Student: Which surface of the target, a DUF402 domain-containing protein from a Dehalococcoidia bacterium, does this 66-residue minibinder cover?

The target sequence is MNSKEAGAEPGRRVRVQKLTYDGKPGYSYFAELLEANTRIVVRAPFASPHGQPVFLPELGITLEEGELWVEYYYRDRWYNVLKIFDVSGRLKGYYCNICLPAEFDGQVITWRDLALDVYIFPDGTHRVLDEAEFEASDLYPPEVRAKARQAVAELLDLAARGESPFDELKGGGG

The starting binder is SGEMRIVRLTFKRLSAYIGFVDRHGAVFTFYDEDDPDDPREAVVVRSSEPERSDGKIRVIALIELL

Predicted starting complex, target first:
């Protein structure tokens, strides 16, 4: 039986559970639920183990304590989008995991990683991560591979057009 | 409190390393090579600066098994 804190609304906090393609647990965390309609959107702050910045030379970025991650999960798309705002509220970029469509039971968002990622920078340029490992793997059947490649193309097309969740890339407008 | 261990962790993917060091209250699954059929939930207490070599990221970490 789940306990309920005074003044807290039930269902506002959900768990996000990453799984490997074959369903083994990776990591999980709690996040604040923002919407659950055609997509599931949550937010959570970045919280490094000692408050220390985390430099990612692969992307040329540094993650800092208190940066806000707004995360978009889709029940009908083969990716998620982790939108990162720095401590000043400015867009740092979008970390996109290529994955199977998410499942959500009202308390837990579950997604299966395909070990292929796309980072999209605030200037609209991008980097595909782990592509060589993904291509060399024999874990994925051809249909899954085709879906994964289609997902990358879809993400890049959405970002180029500044369509949701890449609203920050549309320029101006406010 | 849980059991504390000092472990050497190797991450083949950037996203795995990010999940290890990131997110409010994140819990990761520790797969002990000596007992691979008994994965344990763990949190990071401390970790070394990462060492990058051979396309991999390595740390020495103090973890708490939950």
């Amino acid at each position: 039986m789940n306990s309920k804190e005074a003044g807290a609304e039930p269902g506002r906090r959900v768990r996000v559970q990453k799984l490997t393609y074959d369903g083994k647990p990776g990591y999980s965390y709690f996040a604040e639920l923002l919407e659950a309609n055609t997509r599931i959107v949550v937010r959570a702050p970045f919280a490094s183990p000692h408050g220390q910045p985390v430099f990612l030379p692969e992307l040329g970025i540094t993650l800092e304590e208190g940066e806000l991650w707004v995360e978009y999960y889709y029940r009908d798309r083969w990716y998620n989008v982790l939108k990162i705002f720095d401590v000043s509220g400015r867009l740092k970029g979008y970390y996109c995991n290529i994955c199977l469509p998410a499942e959500f039971d009202g308390q837990v968002i579950t997604w299966r990683d395909l070990a292929l990622d796309v980072y999209i920078f605030p200037d609209g340029t991008h980097r595909v991560l782990d592509e060589a490992e993904f291509e060399a793997s024999d874990l994925y059947p051809p249909e899954v591979r085709a879906k994964a490649r289609q997902a990358v193309a879809e993400l890049l097309d959405l970002a180029a057009r500044g369509e949701s969740p890449f609203d920050e890339l549309k320029g101006g407008g406010g | 409190s849980g059991e504390m261990r000092i472990v050497r962790l190797t991450f083949k993917r950037l996203s795995a390393y990010i999940g290890f060091v990131d997110r409010h209250g994140a819990v990761f699954t520790f797969y002990d090579e000596d007992d691979p059929d008994d994965p344990r939930e763990a949190v990071v207490v401390r970790s070394s600066e990462p060492e990058r070599s051979d396309g991999k990221i390595r740390v020495i970490a103090l973890i708490e098994l939950l």

Tutor: It covers a set of strands and their adjoining loops. The binder's helix lays Leu14, Tyr17 and Ile18 across a largely hydrophobic patch that includes target Val54, Leu56, Leu59 and Tyr95. Binder Val27 and Thr29 pair backbone to backbone with target Ser28 and Gly26. Binder Arg13 forms salt bridges with target Asp113, Asp117 and Asp130, while binder Arg23 and Arg52 bridge to target Glu71 and Glu58. Every structure and binding outcome we discuss comes from computation, not from experiment.

Student: Each step mutates the best design so far, initially the starting binder. What does Gly19Pro/Tyr31Phe do?

Tutor: That variant is expected to be a much weaker binder. It has no reliable bound structure, so any explanation is an inference. Proline may distort the binder's helix, and phenylalanine lacks the hydroxyl with which Tyr31 can hydrogen-bond to the backbone of target Pro25.

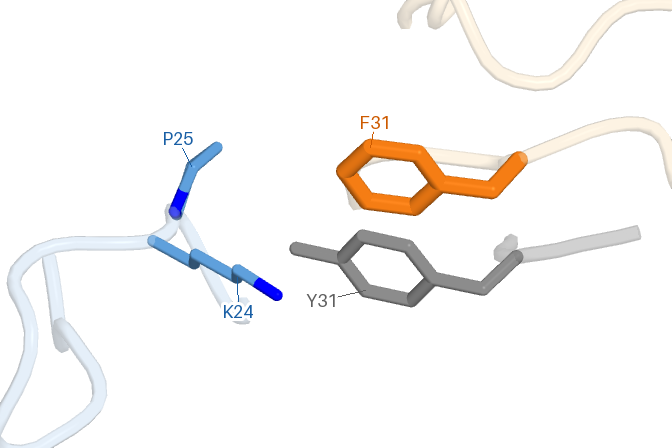
Tyr31Phe beside target Lys24 and Pro25, with the old side chain gray, the new one orange and target residues blue. Each close-up shows one of several predicted models, with close polar atoms joined by dashes; a bond that most other predictions lack is treated as absent in the text.

Student: And Asp22Glu/Tyr31Phe?

Tutor: Again we expect a much weaker binder, with no dependable placement on the target. Binder Asp22 rests against target Phe46, where a longer acid may fit poorly. Tyr31Phe is common to both steps, which makes it a suspect without isolating it.

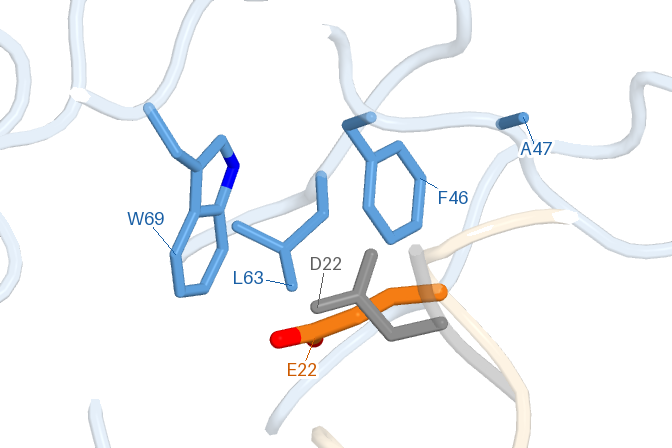
Asp22Glu near target Phe46, Ala47, Leu63 and Trp69.

Student: How does Tyr17His/Tyr31Thr fare?

Tutor: It is expected to be a weaker binder. Tyr17 lies against target Val54 and Leu56, which the smaller, more polar histidine only grazes. Thr31 loses the hydrogen bond to target Pro25, and nearby binder Thr29 loses its backbone pairing with target Gly26. Either region could account for the decline.

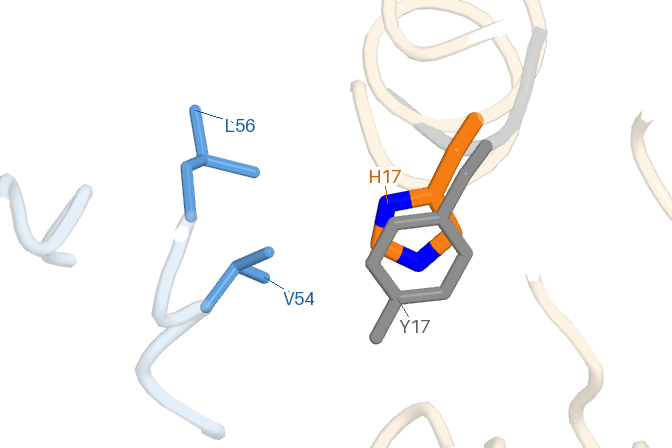
Tyr17His beside target Val54 and Leu56.

Student: What about Tyr17Arg/Val45Tyr?

Tutor: The prediction is a far weaker binder, whose position is uncertain. Arginine plausibly suits hydrophobic target Val54 and Leu56 less well than an aromatic ring does. Binder Val45 bonds to target His50 through its backbone, an arrangement that a bulky tyrosine might disturb.

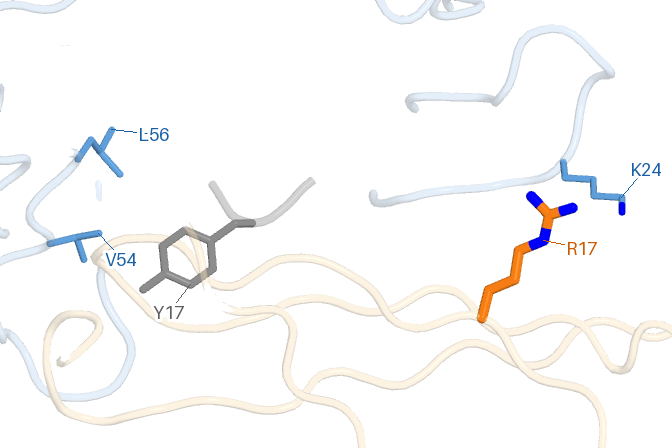
Tyr17Arg, with the variant laid onto the earlier design's pose, near target Lys24, Val54 and Leu56.

Student: What happens with Arg13Ser/His24Leu?

Tutor: This too is expected to be a much weaker binder, and no trustworthy complex emerges. Serine is too short and lacks the charge to replace Arg13's salt bridges to the target's aspartates. That seems the likelier cause, since binder His24 only skims the target, but the mutations come together.

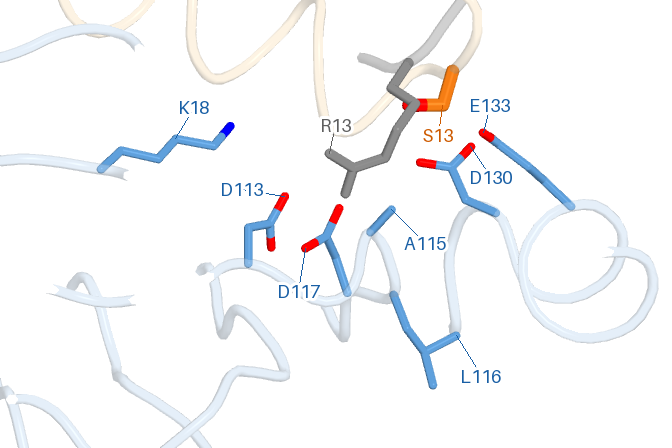
Arg13Ser among target Lys18, Asp113, Asp117, Asp130 and Glu133.

Student: And Asp22Ala/Ile60Val?

Tutor: This design is expected to be a stronger binder, and both mutations carry forward. Ala22 keeps the contact with target Phe46, adds target Trp69 and makes a backbone hydrogen bond with target Ala47. A small, uncharged side chain probably settles among these aromatic rings more easily than aspartate. Binder Ile18 also reaches target Trp69, while binder position 60 has no lasting contact before or after.

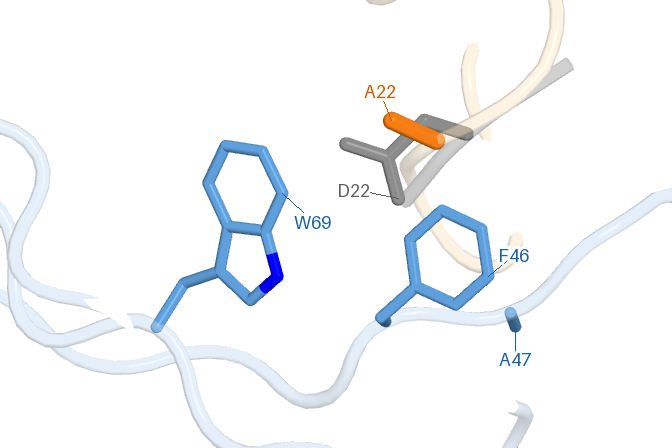
Asp22Ala beside target Phe46, Ala47 and Trp69.

Student: From there, what does Ile18Phe/Ala22Leu/Tyr31Lys/Val44Trp give?

Tutor: A weaker binder is expected. Phe18 adds contact with target Leu63, but Leu22 loses target Phe46 and the bond to Ala47, perhaps because it is too large. Lys31 gives up the bond to target Pro25, and Trp44 only brushes target Pro49, against which valine sits well.

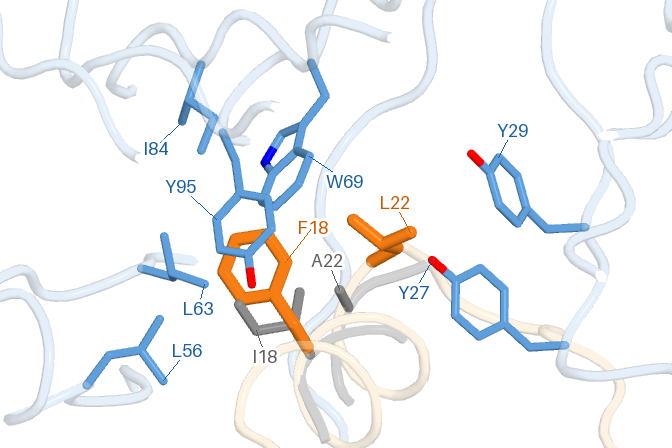
Ile18Phe/Ala22Leu near target Leu56, Leu63, Trp69 and Tyr95.

Student: What about Val44Leu/Ile57Val?

Tutor: It is predicted to be a much weaker binder. Leu44 still meets target Pro49, and binder position 57 loses only a glancing touch with target Glu58. Elsewhere, binder Arg13 loses its salt bridges to target Asp117 and Asp130. That could be costly, but the local contacts don't explain why it happens.

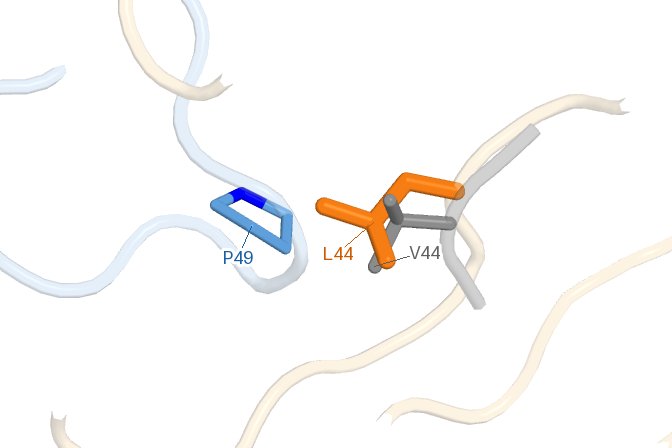
Val44Leu beside target Pro49.

Student: How does Leu14Met/Ser15Val/Phe28Tyr/Tyr31Phe turn out?

Tutor: Expect a far weaker binder. The helix appears to shift: Met14 moves onto target Phe55, Leu56 and Pro57, and Val15 takes over the contacts with target Glu58 and Leu59. Ser15's hydrogen bonds to target Tyr95 and Asp117 vanish, as does binder Arg13's bridge to target Asp113. Tyr28 stays against target Tyr27, but Phe31 lacks the bond to target Pro25.

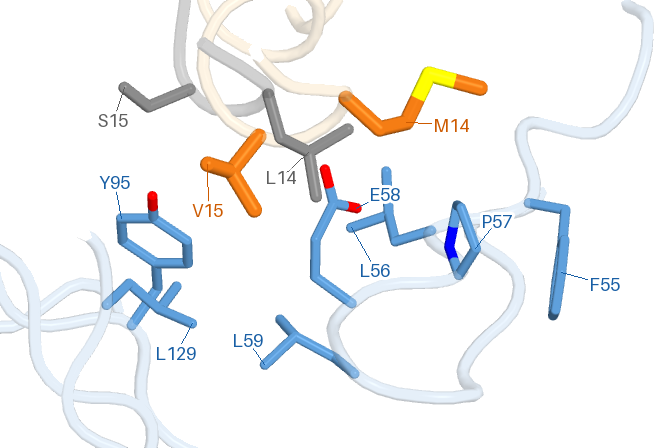
Leu14Met/Ser15Val, with the old binder laid onto the new pose, near target Leu56, Glu58, Leu59 and Tyr95.

Student: And Glu49Asp/Arg52Tyr?

Tutor: That pair is expected to make a weaker binder. Tyr52 keeps contact with target Pro57 and bonds to the backbone of target Phe55, but it cannot form arginine's salt bridge with target Glu58. Binder position 49 has no stable contact either way, so the lost charge is the likelier reason.

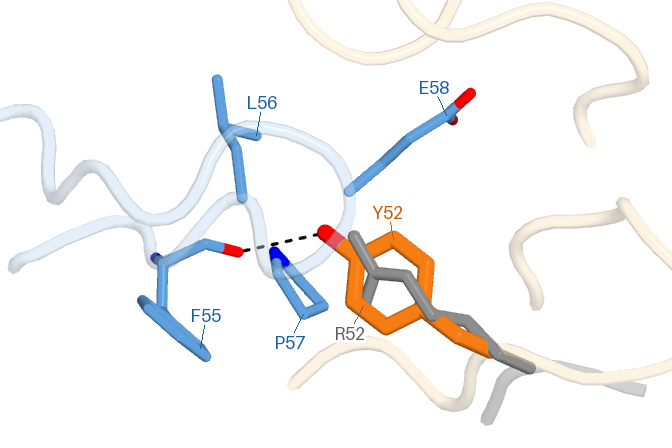
Arg52Tyr beside target Phe55, Leu56, Pro57 and Glu58.

Student: What does Ser47Ala/Glu49Lys do?

Tutor: Predicted binding is essentially unchanged, and the mutations are not kept. Ala47, like serine, only grazes target His50. Binder position 49 still has no steady partner, which may be why reversing its charge is tolerated.

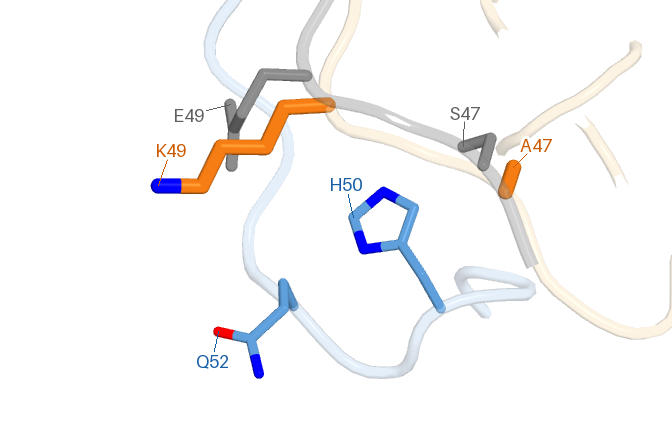
Ser47Ala/Glu49Lys near target His50 and Gln52.

Student: And Val27His/Phe28Val?

Tutor: The result is expected to be a weaker binder. His27 preserves the backbone bond with target Ser28, but Val28 scarcely reaches target Tyr27, against which phenylalanine lies. Losing that aromatic contact may matter, as may replacing Val27 with a residue less inclined to form a strand.

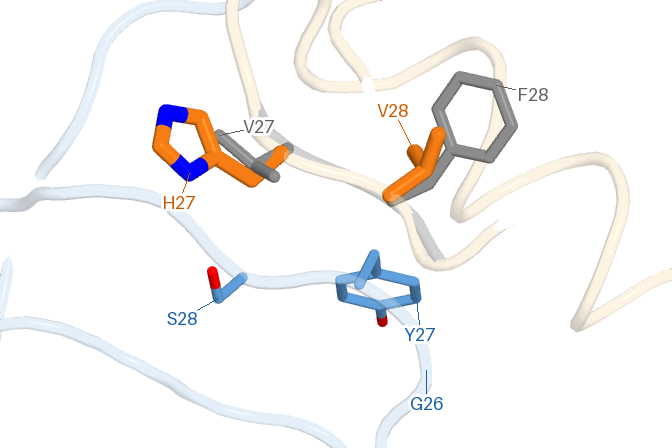
Val27His/Phe28Val along target Gly26, Tyr27 and Ser28.

Student: What about Ala16Asp/Val21Leu/His24Lys/Thr29Ala?

Tutor: It is expected to be a stronger binder and becomes the best design so far. Asp16 forms a salt bridge with target Lys18, a positive charge close to binder Arg13, so it may also ease their repulsion. Leu21 spreads beyond target Val54 to Phe46 and Pro49. Lys24 makes a backbone bond with target Phe30, and Ala29 retains the one with target Gly26. Binder Ala22 loses target Phe46, and no single mutation can take credit for the net gain.

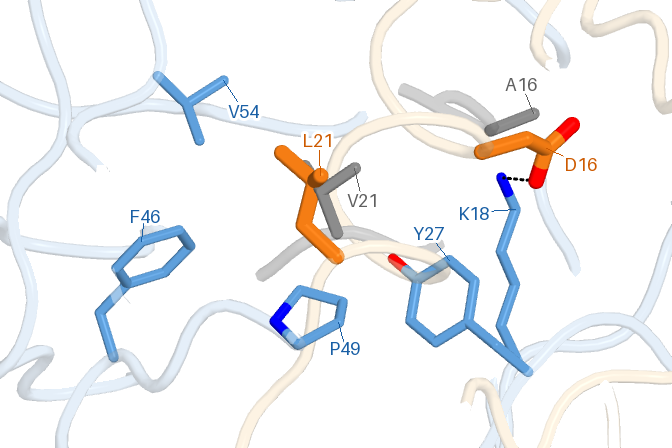
Ala16Asp/Val21Leu near target Lys18, Phe46, Pro49 and Val54.

Student: On that design, how does Glu41Gln/Arg52Phe do?

Tutor: We expect a weaker binder. Phe52 lies against target Leu56 and Pro57 but, like tyrosine earlier, forfeits the salt bridge to target Glu58. Binder Ala29 also loses its pairing with target Gly26, while binder position 41 remains without a steady contact.

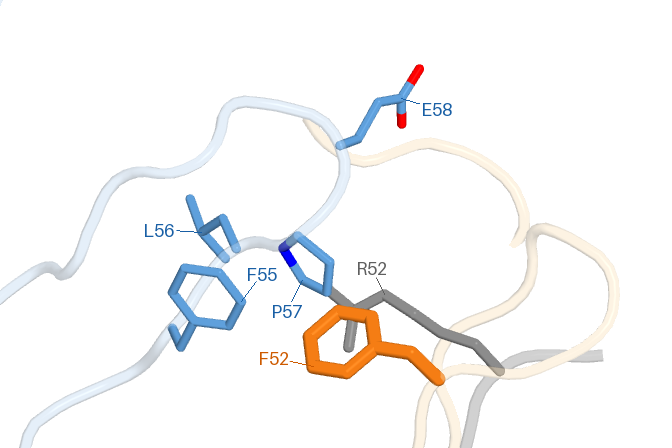
Arg52Phe beside target Phe55, Leu56, Pro57 and Glu58.

Student: And Lys12Tyr/Asp16Lys/Gly25Leu/Phe28Ala?

Tutor: A much weaker binder is predicted, with no convincing bound arrangement. Lys16 would face the like charge of target Lys18, and Ala28 removes the ring that meets target Tyr27. Binder Gly25, whose backbone bonds to target Arg15, may need a loop shape that leucine resists. Binder Lys12 has little contact to lose.

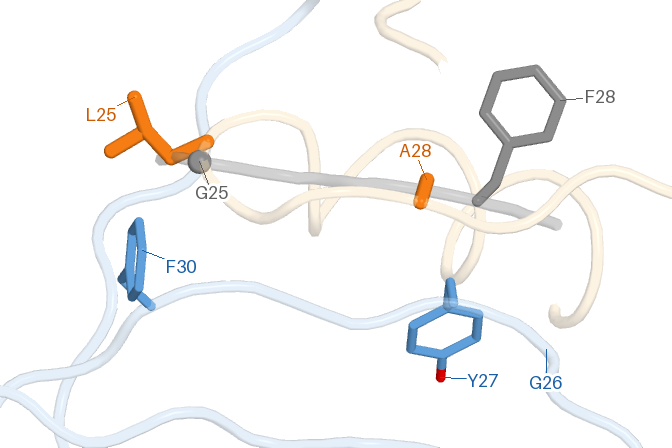
Gly25Leu/Phe28Ala, with the variant laid onto the earlier design's pose, near target Gly26, Tyr27 and Phe30.

Student: What does Ile18Leu/Ser47Pro give?

Tutor: It is expected to be a comparable binder, so neither mutation is retained. Leu18 holds target Leu56 and Tyr95 but loses Trp69, while Pro47 gains contact with target Pro49 and His50. The effects may cancel, or both may be small.

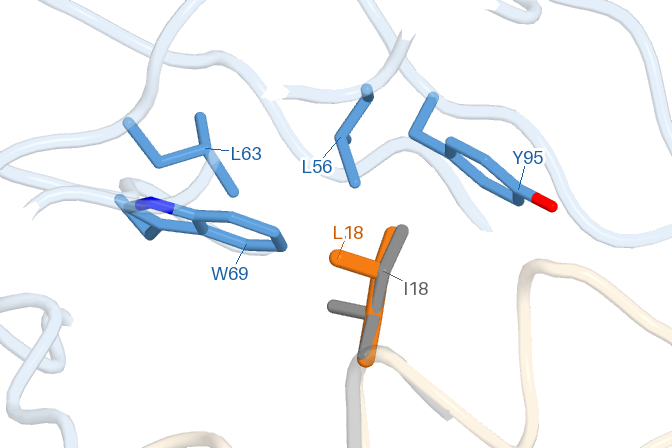
Ile18Leu among target Leu56, Leu63, Trp69 and Tyr95.

Student: How about Val27Ala/Phe28Trp?

Tutor: This one is expected to be a weaker binder. Ala27 still pairs with target Ser28, and Trp28 still lies against target Tyr27, so the contacts don't explain it. Alanine's lower preference for strands is one possibility.

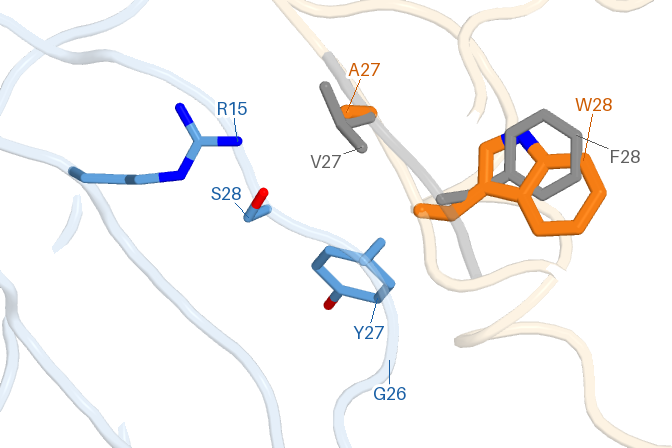
Val27Ala/Phe28Trp near target Arg15, Gly26, Tyr27 and Ser28.

Student: And Ala26Val/Ser47Pro?

Tutor: A stronger binder is expected, and both mutations are kept. Ala26 only brushes the target, whereas Val26 rests against target Tyr27. Pro47 trades serine's faint touch on target His50 for packing against target Pro49. Binder Ala22 regains target Phe46 as binder Leu21 loses it. Added nonpolar contact probably helps, though neither mutation is tested alone.

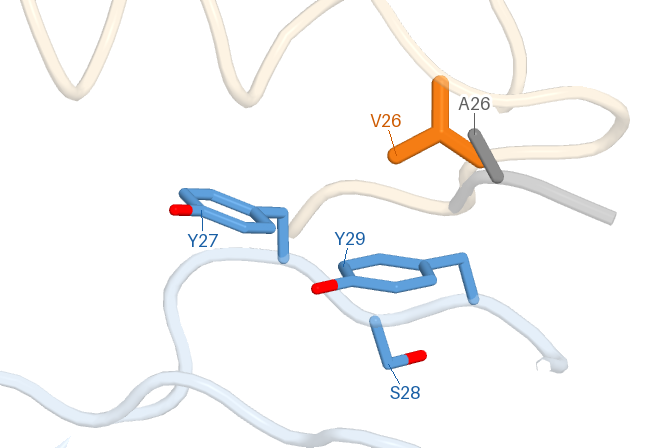
Ala26Val beside target Tyr27, Ser28 and Tyr29.

Student: What happens with Arg13Trp/Pro47His?

Tutor: That is expected to be a much weaker binder. Trp13 keeps the packing against target Ala115, Asp130 and Glu133 but loses all of arginine's salt bridges. His47 still meets target Pro49 and adds a backbone bond to target Gln52. Together with the Arg13Ser step, this suggests that the site needs positive charge and that bulk is no substitute.

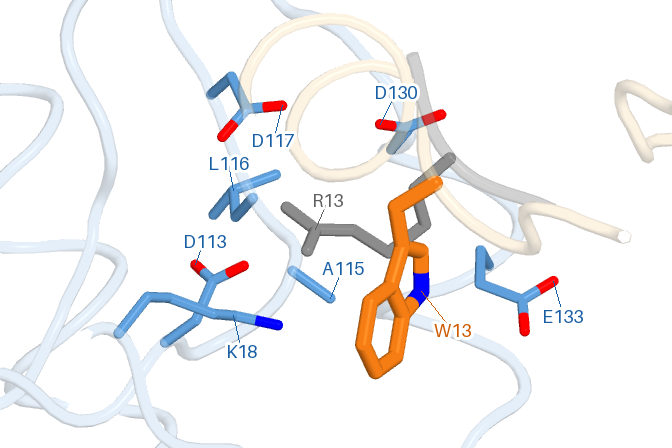
Arg13Trp among target Asp113, Ala115, Asp117, Asp130 and Glu133.

Student: Which design is best overall?

Tutor: The one carrying Ala16Asp/Val21Leu/Asp22Ala/His24Lys/Ala26Val/Thr29Ala/Ser47Pro/Ile60Val. It is expected to be a much stronger binder than the starting design, and its interface is predicted with confidence.

Its sequence is SGEMRIVRLTFKRLSDYIGFLARKGVVFAFYDEDDPDDPREAVVVRPSEPERSDGKIRVVALIELL

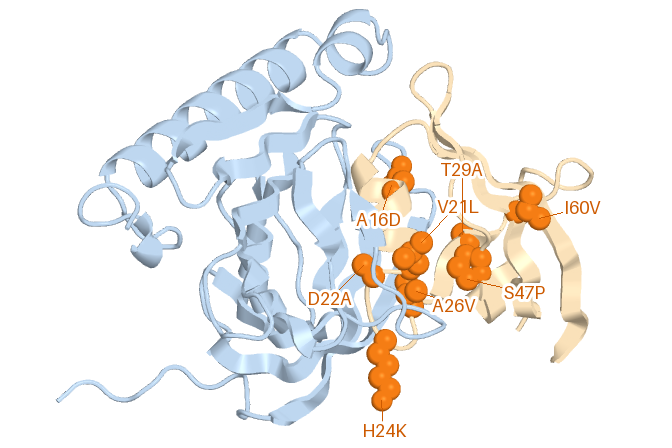
The whole final complex, with the target pale blue, the binder pale orange and side chains that differ from the start as orange spheres.

Student: So what does this target want from a binder?

Tutor: The predictions favor matched charges around a hydrophobic patch. Binder Arg13 serves target Asp113, Asp117 and Asp130, binder Arg52 serves target Glu58, and binder Asp16 answers target Lys18. Binder Arg23 bridges to target Glu71, though no step tests it.

For the patch and its rim, they favor a binder with aromatic Tyr17, aliphatic residues at 14, 18 and 21, a small hydrogen-bonding Ser15 and a small, uncharged Ala22. Along target Pro25 to Ser28, they favor backbone pairing through binder Val27 and Ala29, supported by Val26, Phe28 and Tyr31. Binder Val44 and Pro47 give compact cover to target Pro49.

They disfavor removing the binder's charge at 13 or 52, putting a larger residue at 22, and replacing Tyr17, Phe28 or Tyr31. Since every step combines mutations, these preferences are inferred from patterns, and they are firmest where different substitutions point the same way.